# Fitting an antibody to a Fis family transcriptional regulator

The site on this target, a Fis family transcriptional regulator from Alteromonadales, posed a mixed chemical problem. Across its helices, strands and loops, oily and aromatic side chains lay beside charged and polar groups. A binder had to cover the former without leaving the latter stripped of water and short of partners.

The target sequence: MRKTDKKLDNNIRKILNEVCETALSQVEGFIWLTHQVSYDNFPETLYIMCAFEFNNDLDEAKRLKKDKLISDLICKKLAHINIKIKADKQVGFDTQQNCDSQNNGNWLQRLKLKR

The starting antibody Fv: VH: DVQLQESGPSLVKPSQTLSLTCSVTGDSILSSSYSWIRKFPGNRLEYMGYVFLIEFVLYNPSLKSRISITRDTSKNQYYLDLNSVTTEDTATYYCANTTKGYWGQGTLVTVSA VL: DIVLTQSPATLSVTPGNSVSLSCRASQSISFRLHWYQQKSHESPRLLIKFVSELFSGIPSRFSGSGSGTDFTLSINSVETEDFGMYFCQQTSKMPTTFGGGTKLEIK

A model of the two together, with the target as the first chain:
Amino acid sequence: MRKTDKKLDNNIRKILNEVCETALSQVEGFIWLTHQVSYDNFPETLYIMCAFEFNNDLDEAKRLKKDKLISDLICKKLAHINIKIKADKQVGFDTQQNCDSQNNGNWLQRLKLKR
Amino acid sequence: DVQLQESGPSLVKPSQTLSLTCSVTGDSILSSSYSWIRKFPGNRLEYMGYVFLIEFVLYNPSLKSRISITRDTSKNQYYLDLNSVTTEDTATYYCANTTKGYWGQGTLVTVSA
Amino acid sequence: DIVLTQSPATLSVTPGNSVSLSCRASQSISFRLHWYQQKSHESPRLLIKFVSELFSGIPSRFSGSGSGTDFTLSINSVETEDFGMYFCQQTSKMPTTFGGGTKLEIK
Repeated sequence: MRKTDKKLDNNIRKILNEVCETALSQVEGFIWLTHQVSYDNFPETLYIMCAFEFNNDLDEAKRLKKDKLISDLICKKLAHINIKIKADKQVGFDTQQNCDSQNNGNWLQRLKLKR
Repeated sequence: DVQLQESGPSLVKPSQTLSLTCSVTGDSILSSSYSWIRKFPGNRLEYMGYVFLIEFVLYNPSLKSRISITRDTSKNQYYLDLNSVTTEDTATYYCANTTKGYWGQGTLVTVSA
Repeated sequence: DIVLTQSPATLSVTPGNSVSLSCRASQSISFRLHWYQQKSHESPRLLIKFVSELFSGIPSRFSGSGSGTDFTLSINSVETEDFGMYFCQQTSKMPTTFGGGTKLEIK
């Protein structure tokens, strides 16, 4: 990883940590988020995955537009550091419930299979 | 079986940095969330912070200015640094994966001159 | 921060009798309330997740109920191994917080 990529990655982490803190305080059932990126084709390879505890938590969040609240906040904050992403392709949602049932709780394995 | 083990000094002087290590066997610290929790005299428990699966760390806002949680994936260890300690930081410190119910045995750290 | 108030602070019971421990939240935490046991010189032990979901390996004499702000841990026919501290924890809002504990002791 180049020095400039490391600096950029650190700035992305800071931004996403702020989003995570906001979502933890405002969105019931949200538990954490993370990102995956390859700096060879940036920003198109940036993918943010938001995790909820239960499938019903995610269904309810979508009904209340809280998933959009999170994805809009991500886009807004990244835009402040000149990173433009397409939320419909670059922000995804998942649940601990599905990770437990499909991957025996192993998020590292599950994240390798996500887009 | 998963085991968590805290290690570090049992006595730290005021104004110094408290540094602890959690060694994890039987599970990867990258596979789920791992945390630091402390228990004060008088039985009050406090969630200090946790490291997310890959790279996110969240801290209790009350500690945010002086806490750091880091990890070393090659050793399957994660760490607590608490700066500028006072006698009010005297507590039993636990590493834990509360989602899976894993807890270390705890280590008592006394902050005293 | 969400304050969890546990009552009573101490509960004395003769083995074989049943007890209920209370945890009250300062604002609604829905069903995101968990219960722990901690015996002397031991680590906390997860008993119940999400109000009423008994954790693996926990005896069925433990049960939980409640929602919103008022929650109860019940122990049917207390055994000598059950004496110790009991803590509730909320995970609805960051920072996650614990109650002050109820000490269950022999009468």

Numbering is sequential along each chain and follows no antibody scheme. All structures and outcomes were computed, not measured, so even the plausible effects remain predictions.

## Step 1: heavy-chain Y50H and light-chain F31G

Heavy-chain Y50 in CDR-H2 grazed target L24 and I31, while light-chain F31 in CDR-L1 rested on target F54. When it came to Y50H with F31G, predicted binding got far worse than at the start, and both were dropped.

Neither new residue kept a steady contact. Glycine left no ring to cover target F54, a likely cost, though the histidine may have shared the blame.

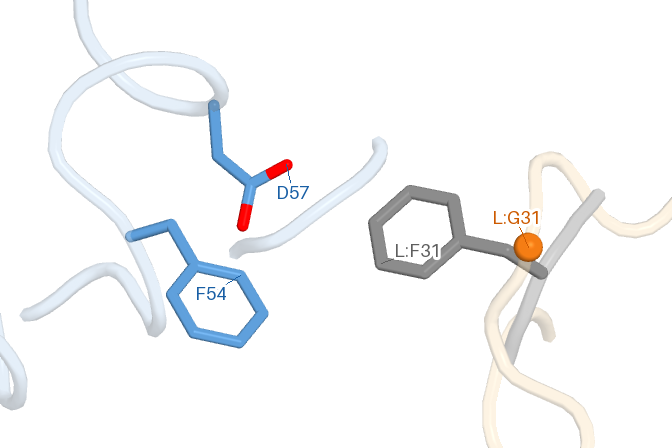
Light-chain F31G is shown with the old side chain in gray, the new residue in orange, and target F54 and D57 in blue. Only one of the repeated predictions is pictured each time, with dashes for its possible hydrogen bonds; only those that persist from model to model count as bonds in the text.

## Step 2: heavy-chain I54N

Heavy-chain I54 in CDR-H2 only brushed target T34. With I54N, the binder was predicted to hold the target less firmly, so the starting design stayed.

The asparagine lay against target T34 and hydrogen-bonded to the backbone of target L33, while its own backbone bonded to target R13. However, heavy-chain E55 and F56 lost their packing against target R13 and T34, respectively. Those losses may have outweighed the new bonds.

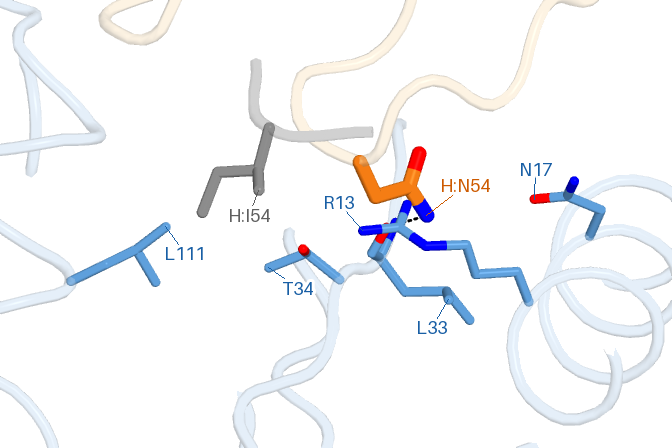
Heavy-chain I54N is shown with target R13, N17, L33, T34 and L111.

## Step 3: heavy-chain S31D and light-chain F31L

Heavy-chain S31 in CDR-H1 shared a backbone-to-backbone hydrogen bond with target W107, and light-chain F31 leaned on target F54. Should the binder carry S31D and F31L, its affinity was expected to fall steeply, and the pair was discarded.

The complex could not be modelled with confidence, so no contacts explained the loss.

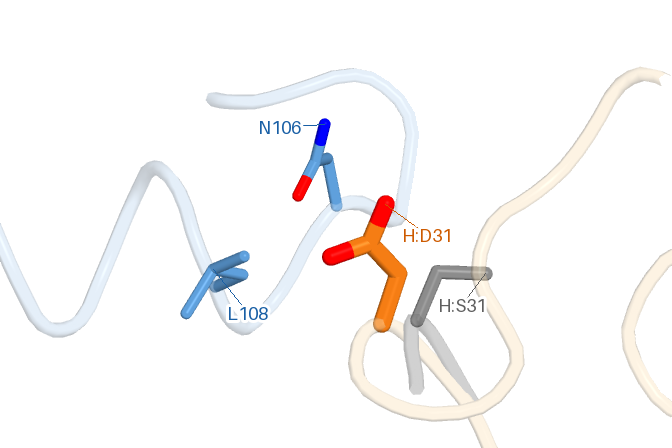
Heavy-chain S31D is shown with target N106 and L108.

## Step 4: heavy-chain T99H

Heavy-chain T99 in CDR-H3 had no lasting contact with the target. The modelled complex with the T99H variant was tighter than the starting one, making this the best design so far.

The histidine hydrogen-bonded to target Q96 and D100 and lay against Q96, while heavy-chain S31 gained contact with target N106. The imidazole ring, which can both donate and accept hydrogen bonds, probably reached polar partners too distant for threonine.

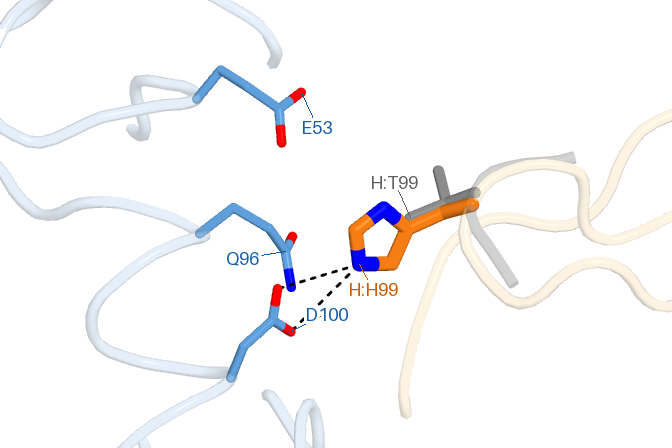
Heavy-chain T99H is shown with target E53, Q96 and D100.

## Step 5: heavy-chain S31Y, F56Q, V57T and L58M

Heavy-chain S31 touched target N106 and bonded to target W107. In CDR-H2, F56 covered target L16, L33 and T34, V57 grazed target N17, and L58 met target C20. With all four changes, predicted binding got far worse than for the best design so far, and none was kept.

The tyrosine touched target N106 and L108 but lacked the backbone bond. The glutamine met target N17 and L33, the threonine still grazed N17, and the methionine moved to target L24. Heavy-chain H99 also lost its bond to target Q96. Lost hydrogen bonds and a polar amide on an oily patch were both plausible causes.

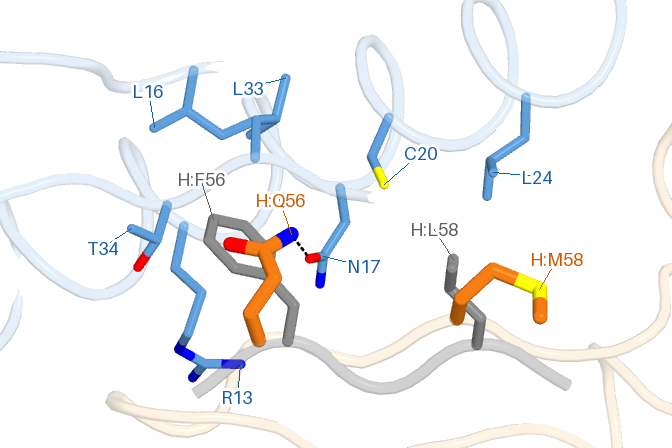
Heavy-chain F56Q and L58M are shown with target R13, L16, N17, C20, L24, L33 and T34.

## Step 6: heavy-chain I54S and F56I

Heavy-chain I54 skimmed target T34, and heavy-chain F56 lay across target L16, L33 and T34. With I54S and F56I, the modelled binder held the target more firmly, and both joined T99H in the best design so far.

The serine formed hydrogen bonds with target T34 and H35, involving both backbone and side chains, although heavy-chain E55 let go of target H35 and R13. The isoleucine settled against target L16, N17 and L33. A small hydroxyl seemed to suit the strand and a branched hydrocarbon the oily patch, but this step could not divide the credit.

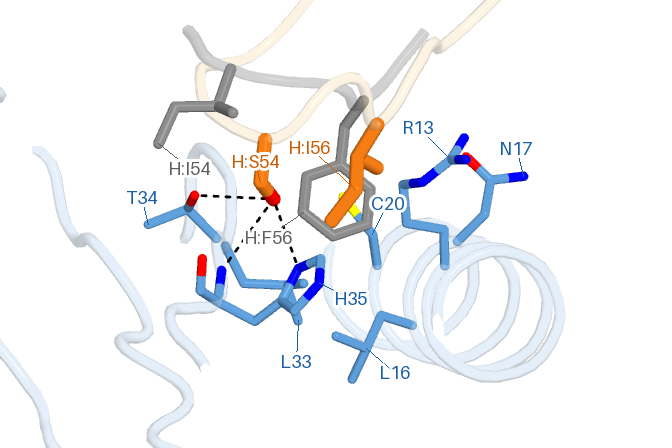
Heavy-chain F56I and I54S are shown with target R13, L16, N17, C20, L33, T34 and H35.

## Step 7: heavy-chain S31Y

Heavy-chain S31 still touched target N106 and bonded to the backbone of target W107. Should the binder carry S31Y, its affinity was predicted to fall, so serine stayed.

The tyrosine rested on target L108 and gave up both earlier contacts. In this loop, making room for the ring probably pulled the backbone away from its partner.

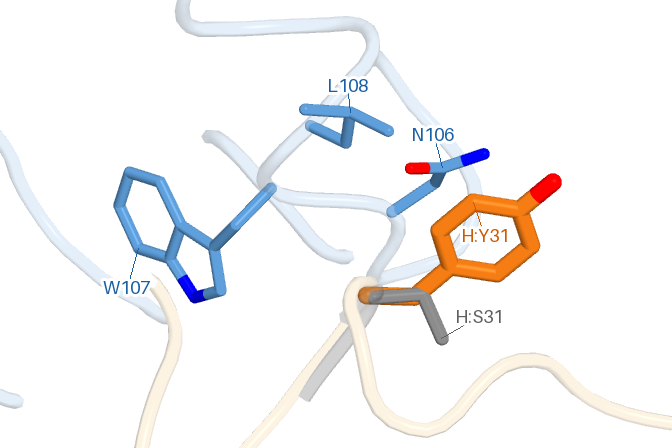
Heavy-chain S31Y is shown with target N106, W107 and L108.

## Step 8: heavy-chain L30S, S31Y, S33P and L58Q

On the heavy chain, L30 touched target L108, S31 engaged target N106 and W107, S33 had no steady partner, and L58 lay on target E21 and L24. The complex with all four changes was computed to be tighter than the best design so far, and all were carried forward.

The new serine still reached target L108, and the glutamine kept target L24. This time the tyrosine preserved both the contact with target N106 and the backbone bond to W107. The proline met target W32, as did heavy-chain Y50, which also bonded to the backbone of target I31. Heavy-chain F52 gained target W107, while heavy-chain L53 left both tryptophans.

Proline restricts backbone motion, so it may have helped shape a loop that could accommodate tyrosine, though its contribution was not isolated.

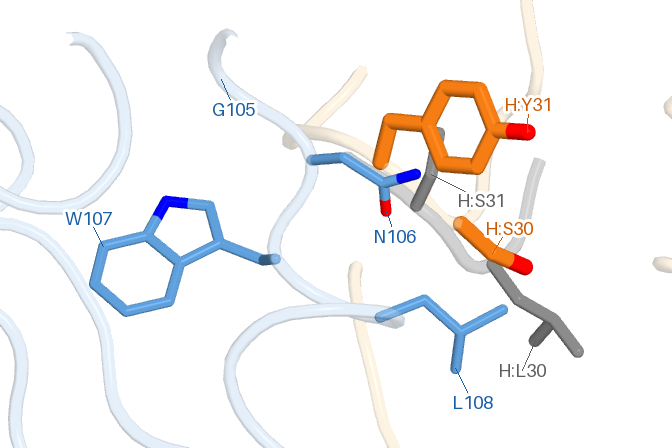
Heavy-chain S31Y and L30S are shown with target G105, N106, W107 and L108.

## Step 9: heavy-chain V57I and H99F

The backbone of heavy-chain V57 bonded to target N17, while heavy-chain H99 touched target Q96 and bonded to target D100. When it came to V57I with H99F, predicted binding got much worse, and neither was adopted.

The isoleucine kept the backbone bond, but the phenylalanine merely brushed target E53. Losing histidine's polar ring was the likelier cause, although packing also slipped elsewhere, including at target W32.

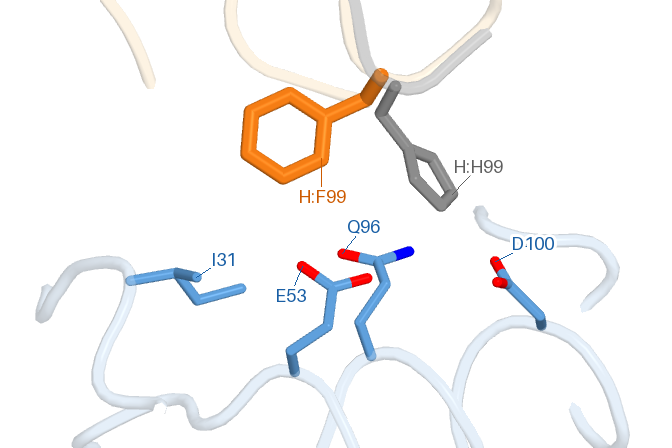
Heavy-chain H99F is shown with target I31, E53, Q96 and D100.

## Step 10: light-chain K93R

Light-chain K93 in CDR-L3 made only glancing contact with target L24 and S25. With K93R, the binder was predicted to hold the target about as firmly, so lysine remained.

The arginine formed a salt bridge with target E28, while heavy-chain packing against target C20 and E21 was lost. These may have cancelled, or the bridge may have added little because light-chain R32 already paired with that glutamate.

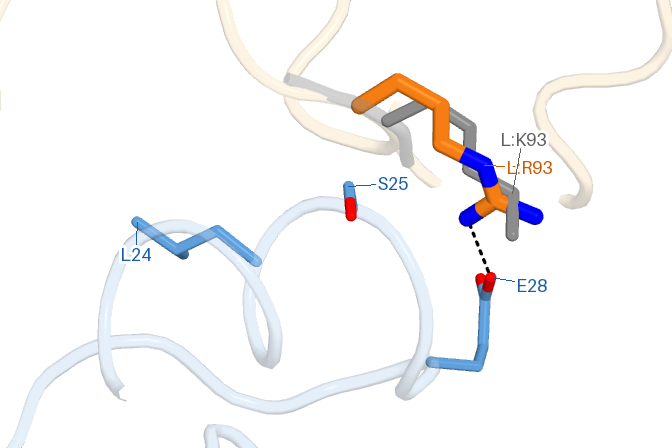
Light-chain K93R is shown with target L24, S25 and E28.

## Step 11: heavy-chain S54D and Q58N

Heavy-chain S54 hydrogen-bonded to target R13, T34 and H35, and heavy-chain Q58 touched target L24. Should the binder carry S54D and Q58N, its affinity was expected to fall, and the pair was set aside.

Both new residues kept the old contacts, and only the packing of heavy-chain K64 against target E21 disappeared. The contacts explained little, though drawing a charged aspartate out of water may have been costly.

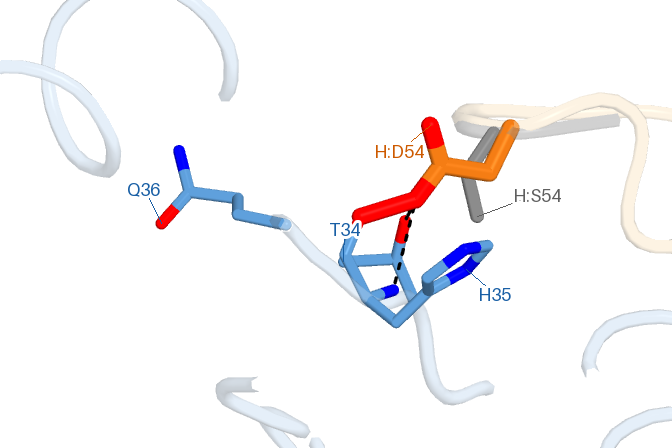
Heavy-chain S54D is shown with target T34, H35 and Q36.

## Step 12: heavy-chain S30P and Y31F, light-chain F31D and E53L

Heavy-chain S30 touched target L108, and heavy-chain Y31 engaged target N106 and W107. Light-chain F31 covered target F54, which light-chain E53 in CDR-L2 only grazed. The modelled complex with these changes was less tight than the best design so far, and all were dropped.

The new phenylalanine just skimmed target G105 and W107, and the other three had no steady contact. The binder had apparently loosened at two patches, so no single change could be blamed.

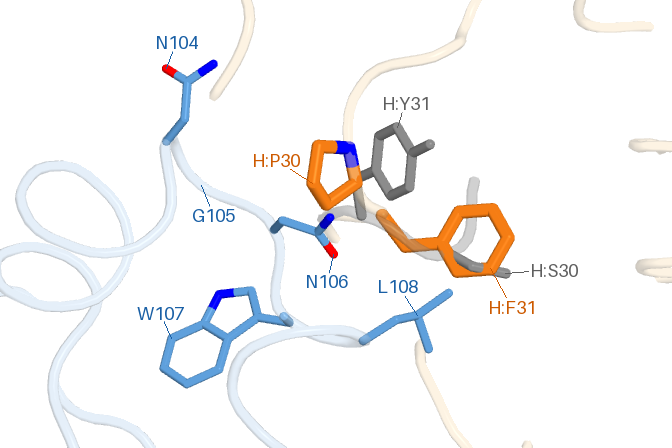
Heavy-chain Y31F and S30P are shown with target N104, G105, N106, W107 and L108.

## Step 13: heavy-chain S54N and H99R

Heavy-chain S54 bonded to target R13, T34 and H35, while heavy-chain H99 engaged target Q96 and D100. As for S54N with H99R, predicted binding got worse, and neither was retained.

The asparagine lost the bonds to the side chains of target T34 and H35. The arginine still touched target Q96 but exchanged the D100 bond for a salt bridge with target E53. The new charge pair seemingly could not repay the lost hydrogen bonds and nearby packing.

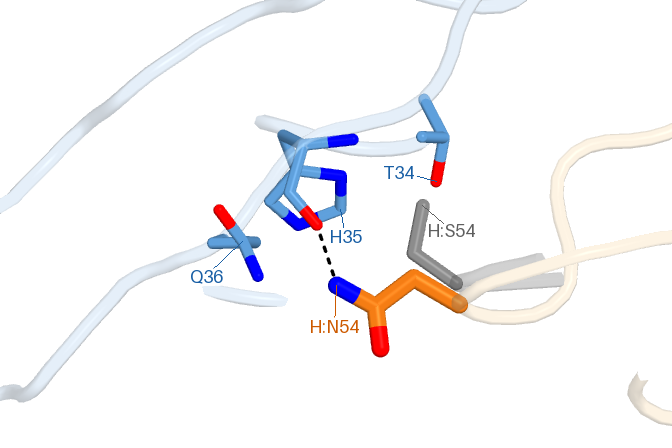
Heavy-chain S54N is shown with target T34, H35 and Q36.

## Step 14: heavy-chain I56F

Heavy-chain I56 nestled among target R13, L16, C20 and L33. With I56F, restoring the original residue, the modelled binder held the target less firmly, so isoleucine stayed.

The ring reached target T34 and H35 but left C20. Heavy-chain S54 lost its packing against target H35, and heavy-chain P33 and Y50 lost target W32. The larger side chain probably displaced its neighbours, suggesting that fit mattered more than reach.

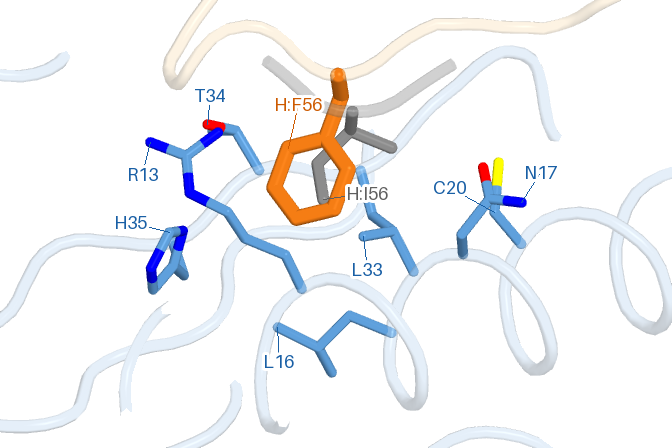
Heavy-chain I56F is shown with target R13, L16, N17, C20, L33, T34 and H35.

## Step 15: heavy-chain F52L

Heavy-chain F52 in CDR-H2 lay against target W32 and W107. Should the binder carry F52L, its affinity was predicted to fall sharply, and the change was discarded.

The leucine touched target W32 and L33 but not W107. Heavy-chain L53 and S54 also lost their backbone bonds to target T34 and R13, respectively. The flat ring probably both spanned the tryptophans and positioned the loop, which an oily side chain alone did not ensure.

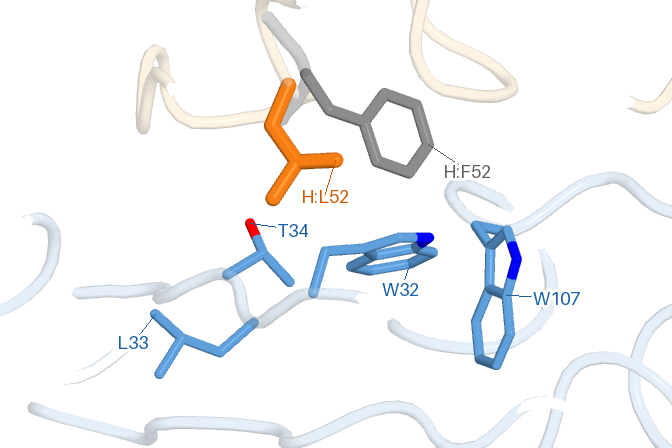
Heavy-chain F52L is shown with target W32, L33, T34 and W107.

## Step 16: heavy-chain L53E and H99N

Heavy-chain L53 in CDR-H2 touched target T34 and bonded to it through its backbone, while heavy-chain H99 engaged target Q96 and D100. The complex with L53E and H99N was computed to be far less tight than the best design so far, and both were dropped.

The glutamate kept the contacts with target T34, but the asparagine scarcely reached target E53 and Q96. The lost D100 bond and a charge placed near oily target L108 and L111 could each have contributed.

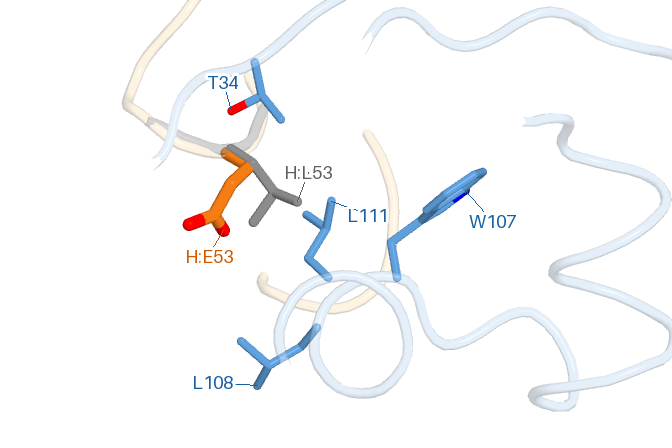
Heavy-chain L53E is shown with target T34, W107, L108 and L111.

## What this target wants from a binder

The best design overall came from step 8 and carried heavy-chain L30S, S31Y, S33P, I54S, F56I, L58Q and T99H. It was predicted to bind far better than the start, with a confidently modelled interface.

Its sequence: VH: DVQLQESGPSLVKPSQTLSLTCSVTGDSISYSPYSWIRKFPGNRLEYMGYVFLSEIVQYNPSLKSRISITRDTSKNQYYLDLNSVTTEDTATYYCANTHKGYWGQGTLVTVSA VL: DIVLTQSPATLSVTPGNSVSLSCRASQSISFRLHWYQQKSHESPRLLIKFVSELFSGIPSRFSGSGSGTDFTLSINSVETEDFGMYFCQQTSKMPTTFGGGTKLEIK

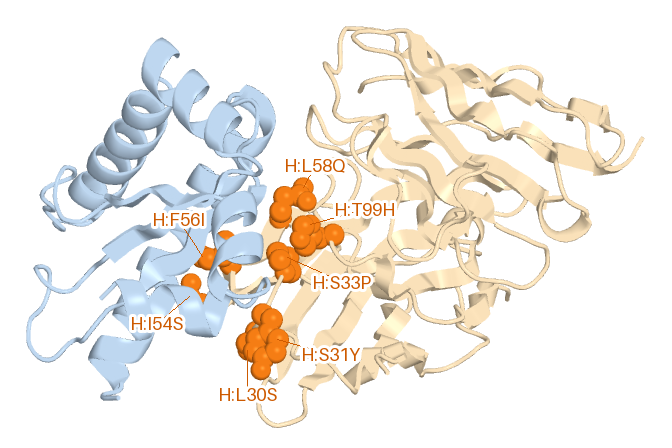
The whole final complex is shown with the target in pale blue, the binder in pale orange, and side chains that differ from the start as orange spheres.

The predictions favored an interface centred on heavy-chain CDR-H2, with an aromatic ring at 52 against target W32 and W107, a small hydroxyl at 54 for target T34 and H35, and a compact, branched hydrocarbon at 56 against target L16, C20 and L33. At heavy-chain 99 they favored histidine, reaching target Q96 and D100. At heavy-chain 31, either serine or tyrosine served when the backbone bond to target W107 survived.

The favored designs also kept light-chain F31 and F50 against target F54, and light-chain R32 paired with target E28 and D57, though none of these was tested alone.

The predictions argued against leucine at heavy-chain 52, asparagine at 54, phenylalanine at 56, and tyrosine at 31 without its accompanying changes. Less directly, they discouraged acids at heavy-chain 31, 53 and 54, and replacing heavy-chain H99 or light-chain F31. An added salt bridge or hydrogen bond did not by itself improve predicted binding, so each needed weighing against what its neighbours lost.